Client: The target is a protein called Tail component, and the site mixes hydrophobic side chains with charged ones and exposed backbone. How can a nanobody cover the greasy parts without leaving polar groups unpaired?

The target sequence is: MDLVEQVYEALAKDTKLTELLADGKEGIRADLTSYSGRYPVLCYQVISDVPHLFGDDLELARRVTVQISVLTRNGSDAEIVVRVQKIMNSLGWTRESTNRIMDGKIRVTVIRFIVAEVEYE

The starting nanobody is: QVQLQESGGGLVQAGGSLRLSCTYSGQGFRNYVMGWFRQAPGKERETVATIFNNPSSTQYADAVKGRFTISRDNAKDTVYLEMNSLKPEDTAVYYCASYSVLSYSPTPDNWGQGTQVTVSS

In silico complex, binder last:
């Protein structure tokens, strides 16, 4: 199971998180292009996947950044954000940043997480 | 404050086995990349093995592949190095170290004090 599948499965299996989403686990999306459901909804994306050096012998690994966007309308996203952070932390991902923007009436909380692993083939 | 404490070093005959442990004190052990390094007299410190914050992901120096196994127990905040088929050239001080995935430096953020491994012929 690749990293993105592991992230999806962990989010989708967490009932405390899915109960907070308007469409349950169907609201955990790789993209929103064809999504016609309601808010709150999550979107997860790999936004960086780059080689990275660990150790003094110049061996390469990959440093992967996943962005999780929490989209809400007319309500607080705080409980969802906390739950996402707990799930990702339990998988070993390190939170890099959290940023909030408004897109019209929609609040978008963008959370970025980083993990390292051996370079895949 | 992050502290790393190695144990399990000692004197062993060539062909023997030894298991090193490194106990991590502090927050966020599961989010760190962990490594074992070694330094023989008159040589530069070298990477021996790395276990990533995706723990199915490991790397080994060529000289130890097939003989050494790195593992971690996130419930006990401990990383291990199982050393089999030991050779006199494995004689060194072995160091445990941790890396933050938020750092772009290829060198560890924290180091243990080291444990001596001596392999007699």
């Amino acid at each position: 199971m690749d990293l993105v599948e592991q992230v999806y499965e962990a989010l989708a299996k967490d009932t405390k998180l899915t109960e907070l989403l308007a469409d349950g686990k169907e609201g955990i999306r790789a993209d929103l292009t064809s999504y016609s459901g309601r808010y709150p909804v999550l979107c997860y994306q790999v936004i960086s996947d780059v080689p990275h050096l660990f150790g003094d012998d110049l061996e390469l690994a990959r440093r992967v950044t996943v962005q999780i966007s929490v989209l809400t309308r007319n309500g607080s996203d705080a409980e969802i954000v906390v739950r996402v952070q707990k799930i990702m932390n339990s998988l070993g991902w390190t939170r890099e940043s959290t940023n909030r923007i408004m897109d019209g009436k929609i609040r978008v909380t963008v959370i970025r997480f980083i993990v390292a692993e051996v370079e895949y083939e | 404050q992050v502290q790393l404490q190695e144990s399990g070093g000692g004197l062993v005959q060539a062909g023997g086995s030894l298991r090193l442990s490194c106990t991590y004190s502090g927050q966020g052990f599961r989010n760190y990349v962990m490594g074992w390094f070694r330094q023989a007299p008159g040589k530069e410190r070298e990477t021996v093995a790395t276990i990533f914050n995706n723990p199915s992901s490991t790397q080994y120096a060529d000289a130890v592949k097939g003989r050494f196994t790195i593992s971690r127990d996130n419930a006990k905040d401990t990383v291990y190095l199982e050393m089999n088929s030991l050779k006199p050239e494995d004689t060194a001080v072995y160091y445990c170290a941790s890396y933050s995935v938020l750092s772009y430096s290829p060198t560890p953020d924290n180091w243990g004090q080291g444990t001596q491994v001596t392999v007699s012929s």

Consultant: That takes both close packing and well-placed hydrogen bonds. All structures here are computed, and every effect on binding is a prediction drawn from them, not a measurement. Numbering runs sequentially along each chain, without an antibody scheme.

Client: Each variant is a mutation of the nanobody's running best. What does P106S do in CDR3?

Consultant: Predicted binding is improved. Like proline, serine packs against target Leu53 and makes a backbone hydrogen bond with Gly55, while binder Ser105 gains a backbone bond to target His52. Removing the proline ring may let the loop settle more comfortably. This becomes the running best.

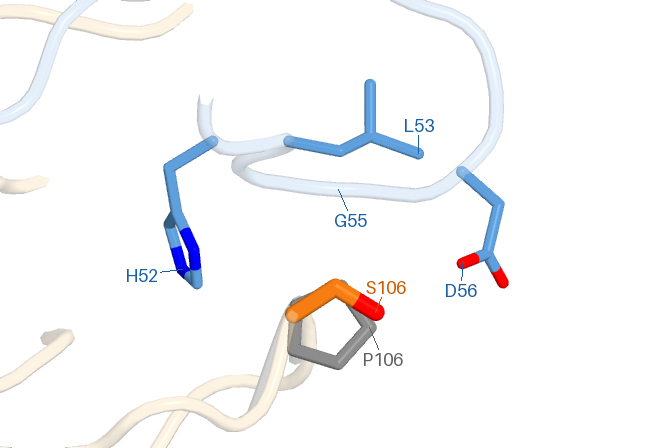
P106S near target His52, Leu53, Gly55 and Asp56, with the old side chain gray, the new one orange and target residues blue. Only one of the repeated predictions is pictured each time, with dashes for its possible hydrogen bonds; the text counts only contacts that most of the models share.

Client: What about N31R in CDR1?

Consultant: The modelled interaction is about the same. Asparagine hydrogen-bonds to target Asn89, Thr94 and the backbone of Gly92 and Trp93; arginine only packs against them. The added packing may offset the lost bonds. Asn31 stays.

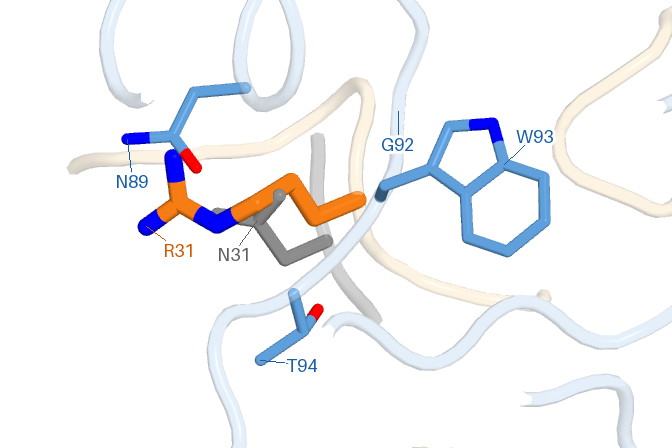
N31R with target Asn89, Gly92, Trp93 and Thr94.

Client: And next door, R30G?

Consultant: Predicted binding is essentially unchanged. Arginine rests against target Asn89, whereas glycine just grazes Gly92, so the long side chain seems to contribute little. The mutation is not kept.

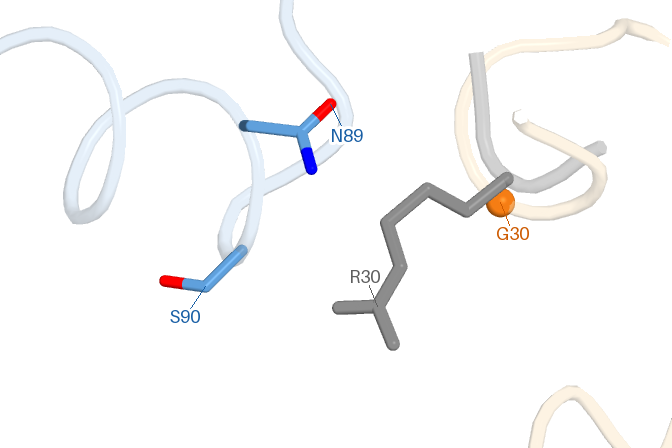
R30G with target Asn89 and Ser90.

Client: How does R30S compare?

Consultant: It is level with the running best by the score. Serine gives up the contact with target Asn89 and finds no consistent replacement, suggesting that this contact is dispensable. Arg30 remains.

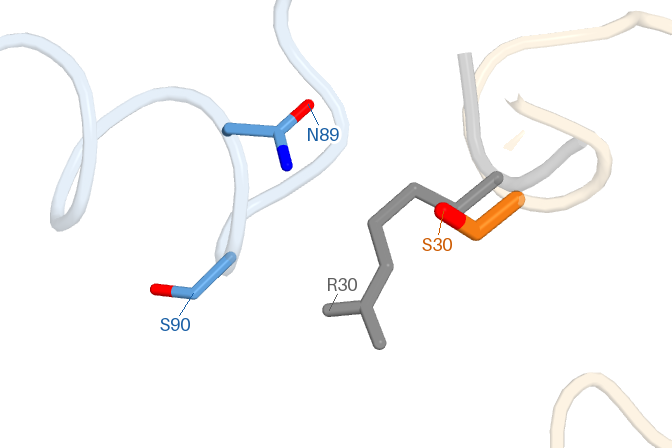
R30S with target Asn89 and Ser90.

Client: What happens with Y99E in CDR3?

Consultant: The modelled interaction gets far weaker. Tyrosine lies against target Phe54 and Gly55 and hydrogen-bonds to the Gly55 backbone. With glutamate, no reliable binding arrangement emerges; a charge is probably a poor substitute for a ring on this nonpolar patch.

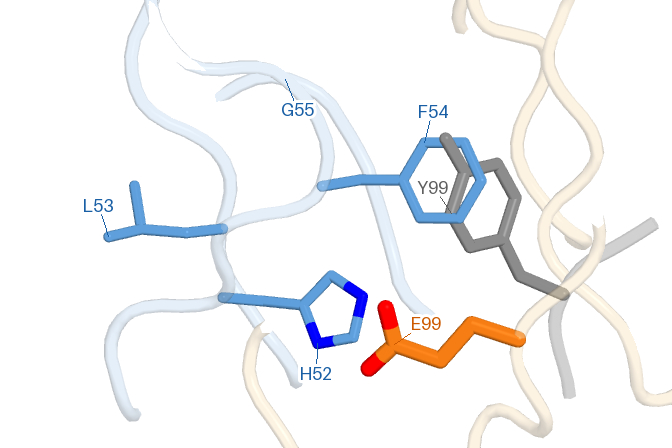
Y99E with target His52, Leu53, Phe54 and Gly55.

Client: And S57T in CDR2?

Consultant: Predicted binding is reduced. Serine packs against target Glu117 and hydrogen-bonds to the Val118 backbone, but threonine only brushes Val118. Its extra methyl group may prevent that close approach.

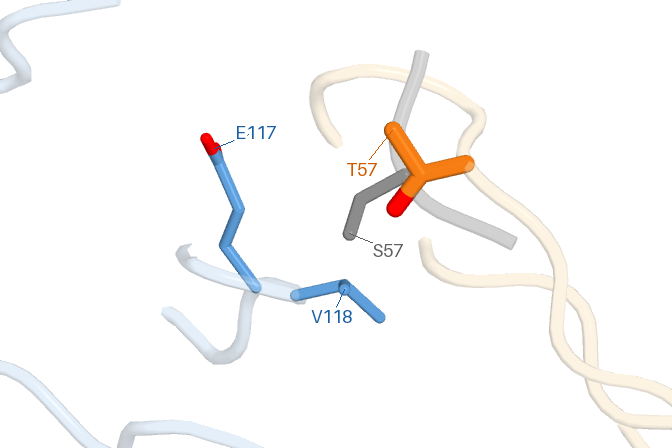
S57T with target Glu117 and Val118.

Client: What about S57Y?

Consultant: This variant is far inferior by the score. The complex cannot be modelled with confidence, so there are no new contacts to read. The ring may be too bulky for serine's place beside target Glu117 and Val118.

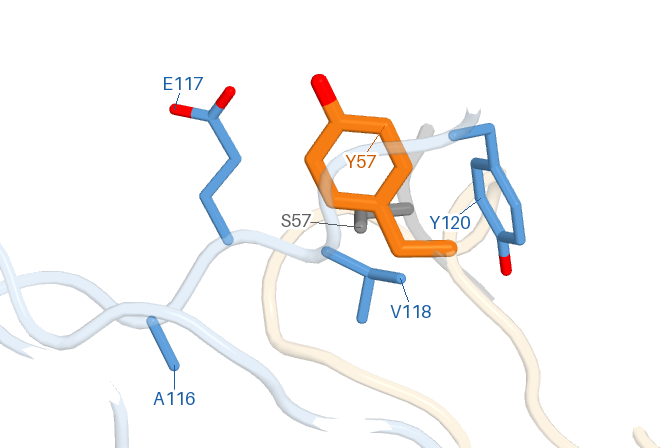
S57Y with target Ala116, Glu117, Val118 and Tyr120.

Client: Back in CDR3, how does Y99T fare?

Consultant: Predicted binding is sharply reduced, and the nanobody's placement becomes uncertain. Threonine offers a hydroxyl but presumably cannot cover target Phe54 and Gly55 as the ring does.

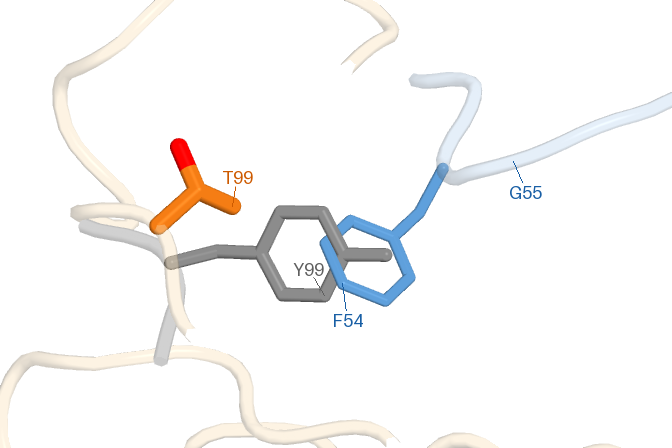
Y99T with target Phe54 and Gly55.

Client: And Y99F?

Consultant: The modelled interaction gets stronger. Phenylalanine keeps the packing on target Phe54 and Gly55 and gives up the hydrogen bond, so the ring appears to be what matters. Elsewhere, binder Thr47 gains bonds to target Asp57 and binder Val101 reaches Phe54, though bonds to target Leu60 and Arg63 are lost. The running best is now P106S+Y99F.

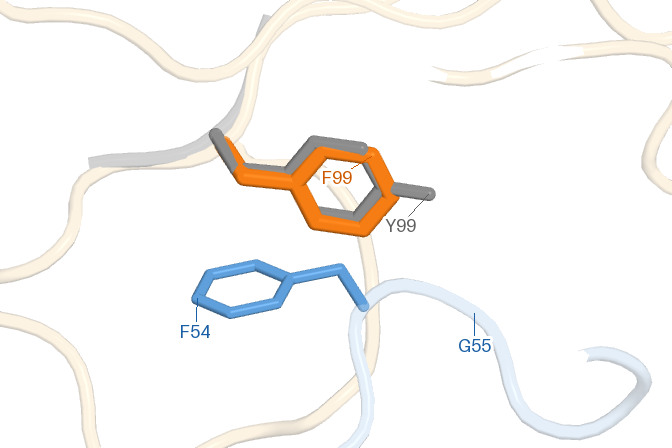
Y99F with target Phe54 and Gly55.

Client: What does S57Y do on this background?

Consultant: It is inferior by the score. Tyrosine now packs against target Glu117 and Val118, but serine's hydrogen bond to the Val118 backbone is gone, and the packing apparently does not compensate. Ser57 stays.

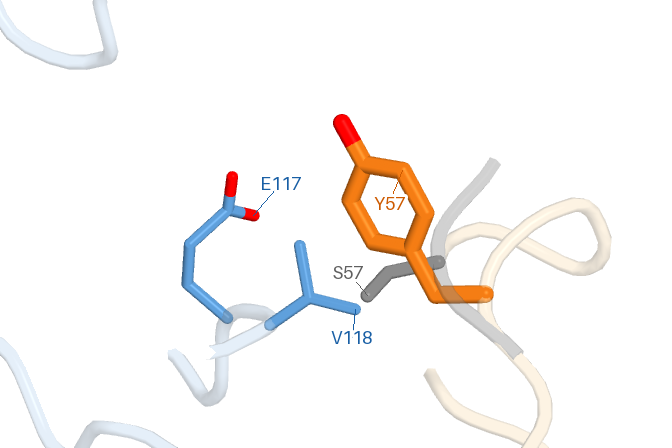
S57Y with target Glu117 and Val118.

Client: What about N53S, also in CDR2?

Consultant: Predicted binding is improved. Asparagine hydrogen-bonds to the backbone of target Gly92 and Ala116 and touches Val115; serine simply packs against Gly92. Binder Ser57 gains a bond to target Glu117 and binder Thr50 meets target Leu58, while binder Asn31 loses its bonds to Gly92 and Thr94. The contacts do not clearly explain the gain, though a smaller side chain may seat CDR2 better. The running best becomes P106S+Y99F+N53S.

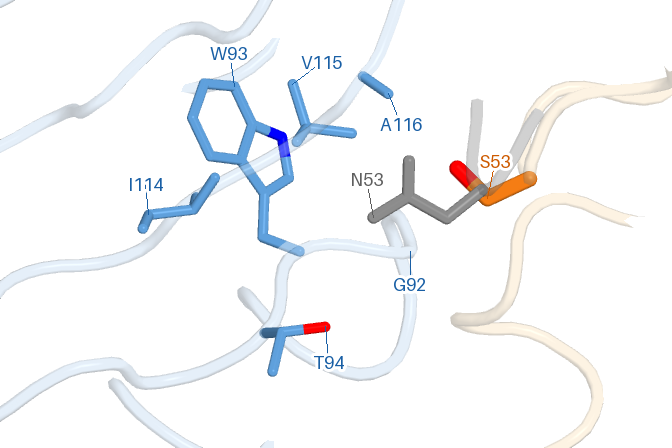
N53S with target Gly92, Trp93, Thr94, Ile114, Val115 and Ala116.

Client: How does R30Q fare in CDR1?

Consultant: The modelled interaction hardly shifts. Arginine here hydrogen-bonds to the backbone of target Ser90, while glutamine only skims Asn89 and Gly92. As with glycine and serine, losing arginine seems to cost little. The running best stands.

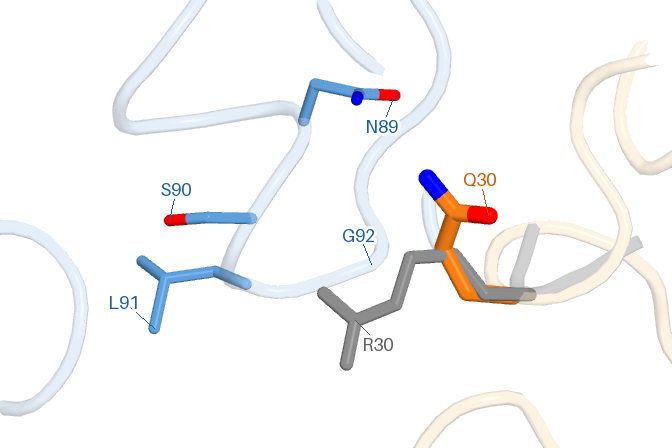
R30Q with target Asn89, Ser90, Leu91 and Gly92.

Client: And N31Y?

Consultant: The modelled interaction gets weaker. Tyrosine packs against target Asn89 and Gly92 but lacks asparagine's hydrogen bond to Asn89, and binder Ser53 loses touch with Gly92. Since arginine is tolerated without that bond, the rigid ring is the likelier cause.

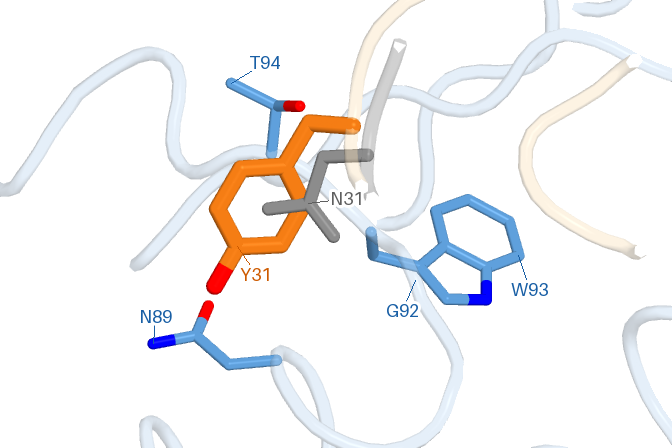
N31Y with target Asn89, Gly92, Trp93 and Thr94.

Client: What does F99A do in CDR3?

Consultant: Predicted binding is greatly reduced, with no trustworthy model of the complex. Alanine is nonpolar, but probably much too small to replace the ring against target Phe54 and Gly55.

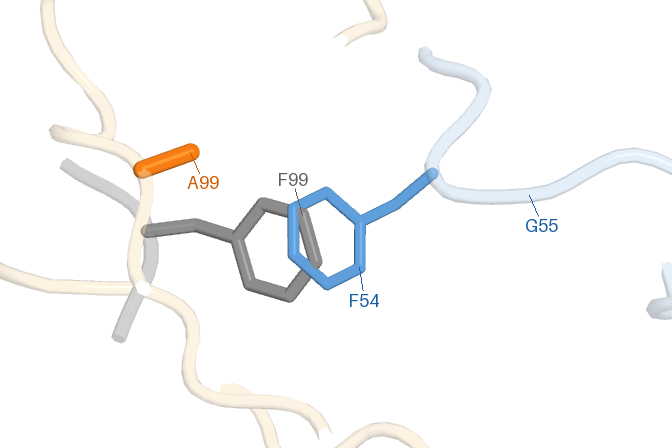
F99A with target Phe54 and Gly55.

Client: And F99D?

Consultant: By the score it is far inferior, again without a dependable binding arrangement. Aspartate removes the ring from target Phe54 and adds a charge. Given alanine and threonine, losing the ring may be explanation enough.

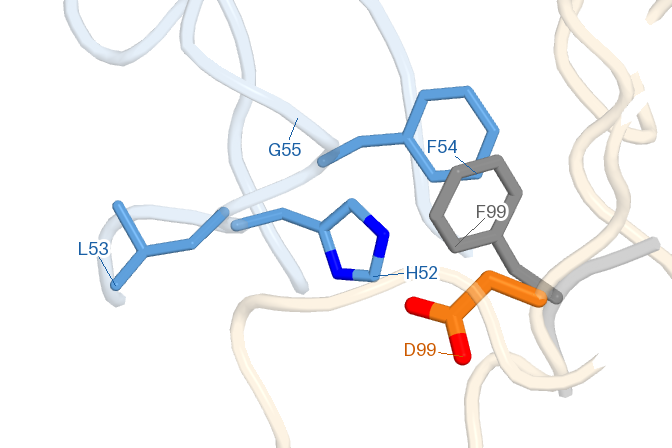
F99D with target His52, Leu53, Phe54 and Gly55.

Client: What about S105N in the same loop?

Consultant: Predicted binding is about the same. Both residues hydrogen-bond to target His52 through their own backbone, so the side chain likely matters little. Ser105 is retained.

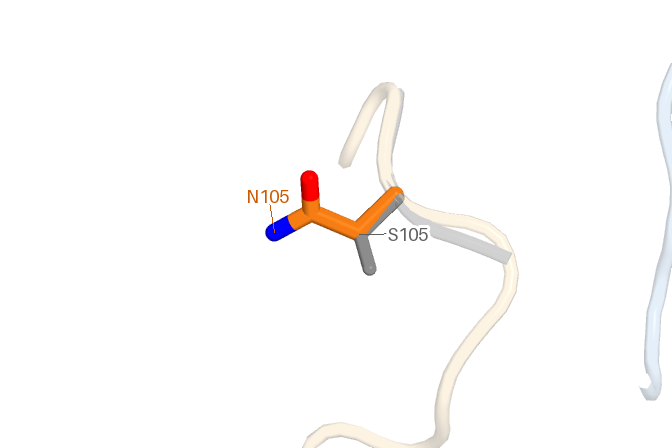
S105N, with no target residue close enough to be drawn.

Client: And S53A in CDR2?

Consultant: The modelled interaction holds steady. Alanine packs against target Gly92 just as serine does, suggesting that small size counts here more than the hydroxyl. Ser53 stays.

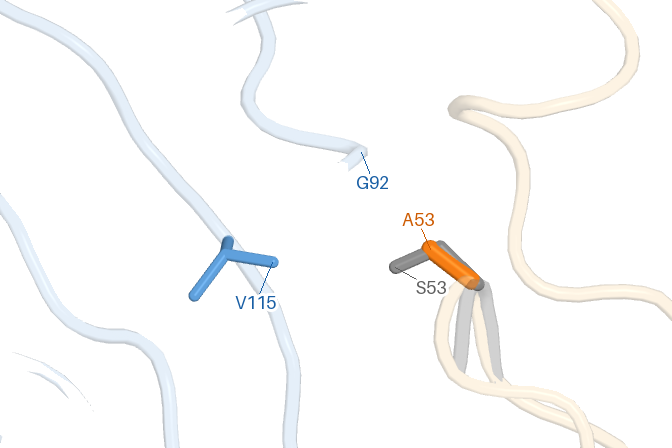
S53A with target Gly92 and Val115.

Client: Which design is best overall?

Consultant: P106S+Y99F+N53S. It is far superior to the start by the score, although its predicted interface carries only moderate confidence.

Its sequence is: QVQLQESGGGLVQAGGSLRLSCTYSGQGFRNYVMGWFRQAPGKERETVATIFSNPSSTQYADAVKGRFTISRDNAKDTVYLEMNSLKPEDTAVYYCASFSVLSYSSTPDNWGQGTQVTVSS

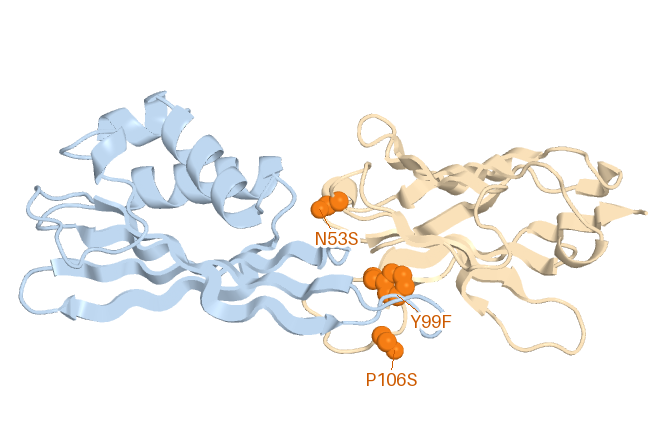
The whole final complex, with the target pale blue, the binder pale orange and side chains that differ from the start as orange spheres.

Client: So what does this target want from a binder?

Consultant: Above all, the predictions favor an aromatic ring at binder position 99 against target Phe54 and Gly55, with phenylalanine ahead of tyrosine. Small or acidic residues there are the clearest thing to avoid. In CDR2, they favor serine or alanine at 53 beside target Gly92, and serine rather than threonine or tyrosine at 57 beside Glu117 and Val118. Serine is preferred to proline at 106. Position 31 accepts asparagine or arginine better than tyrosine, while 30 and 105 tolerate the replacements tried.

Binder Phe52, Val101 and Leu102 also supply hydrophobic packing, and binder Tyr104 hydrogen-bonds to target Arg63, but these are never varied, so their importance is inferred from contacts alone.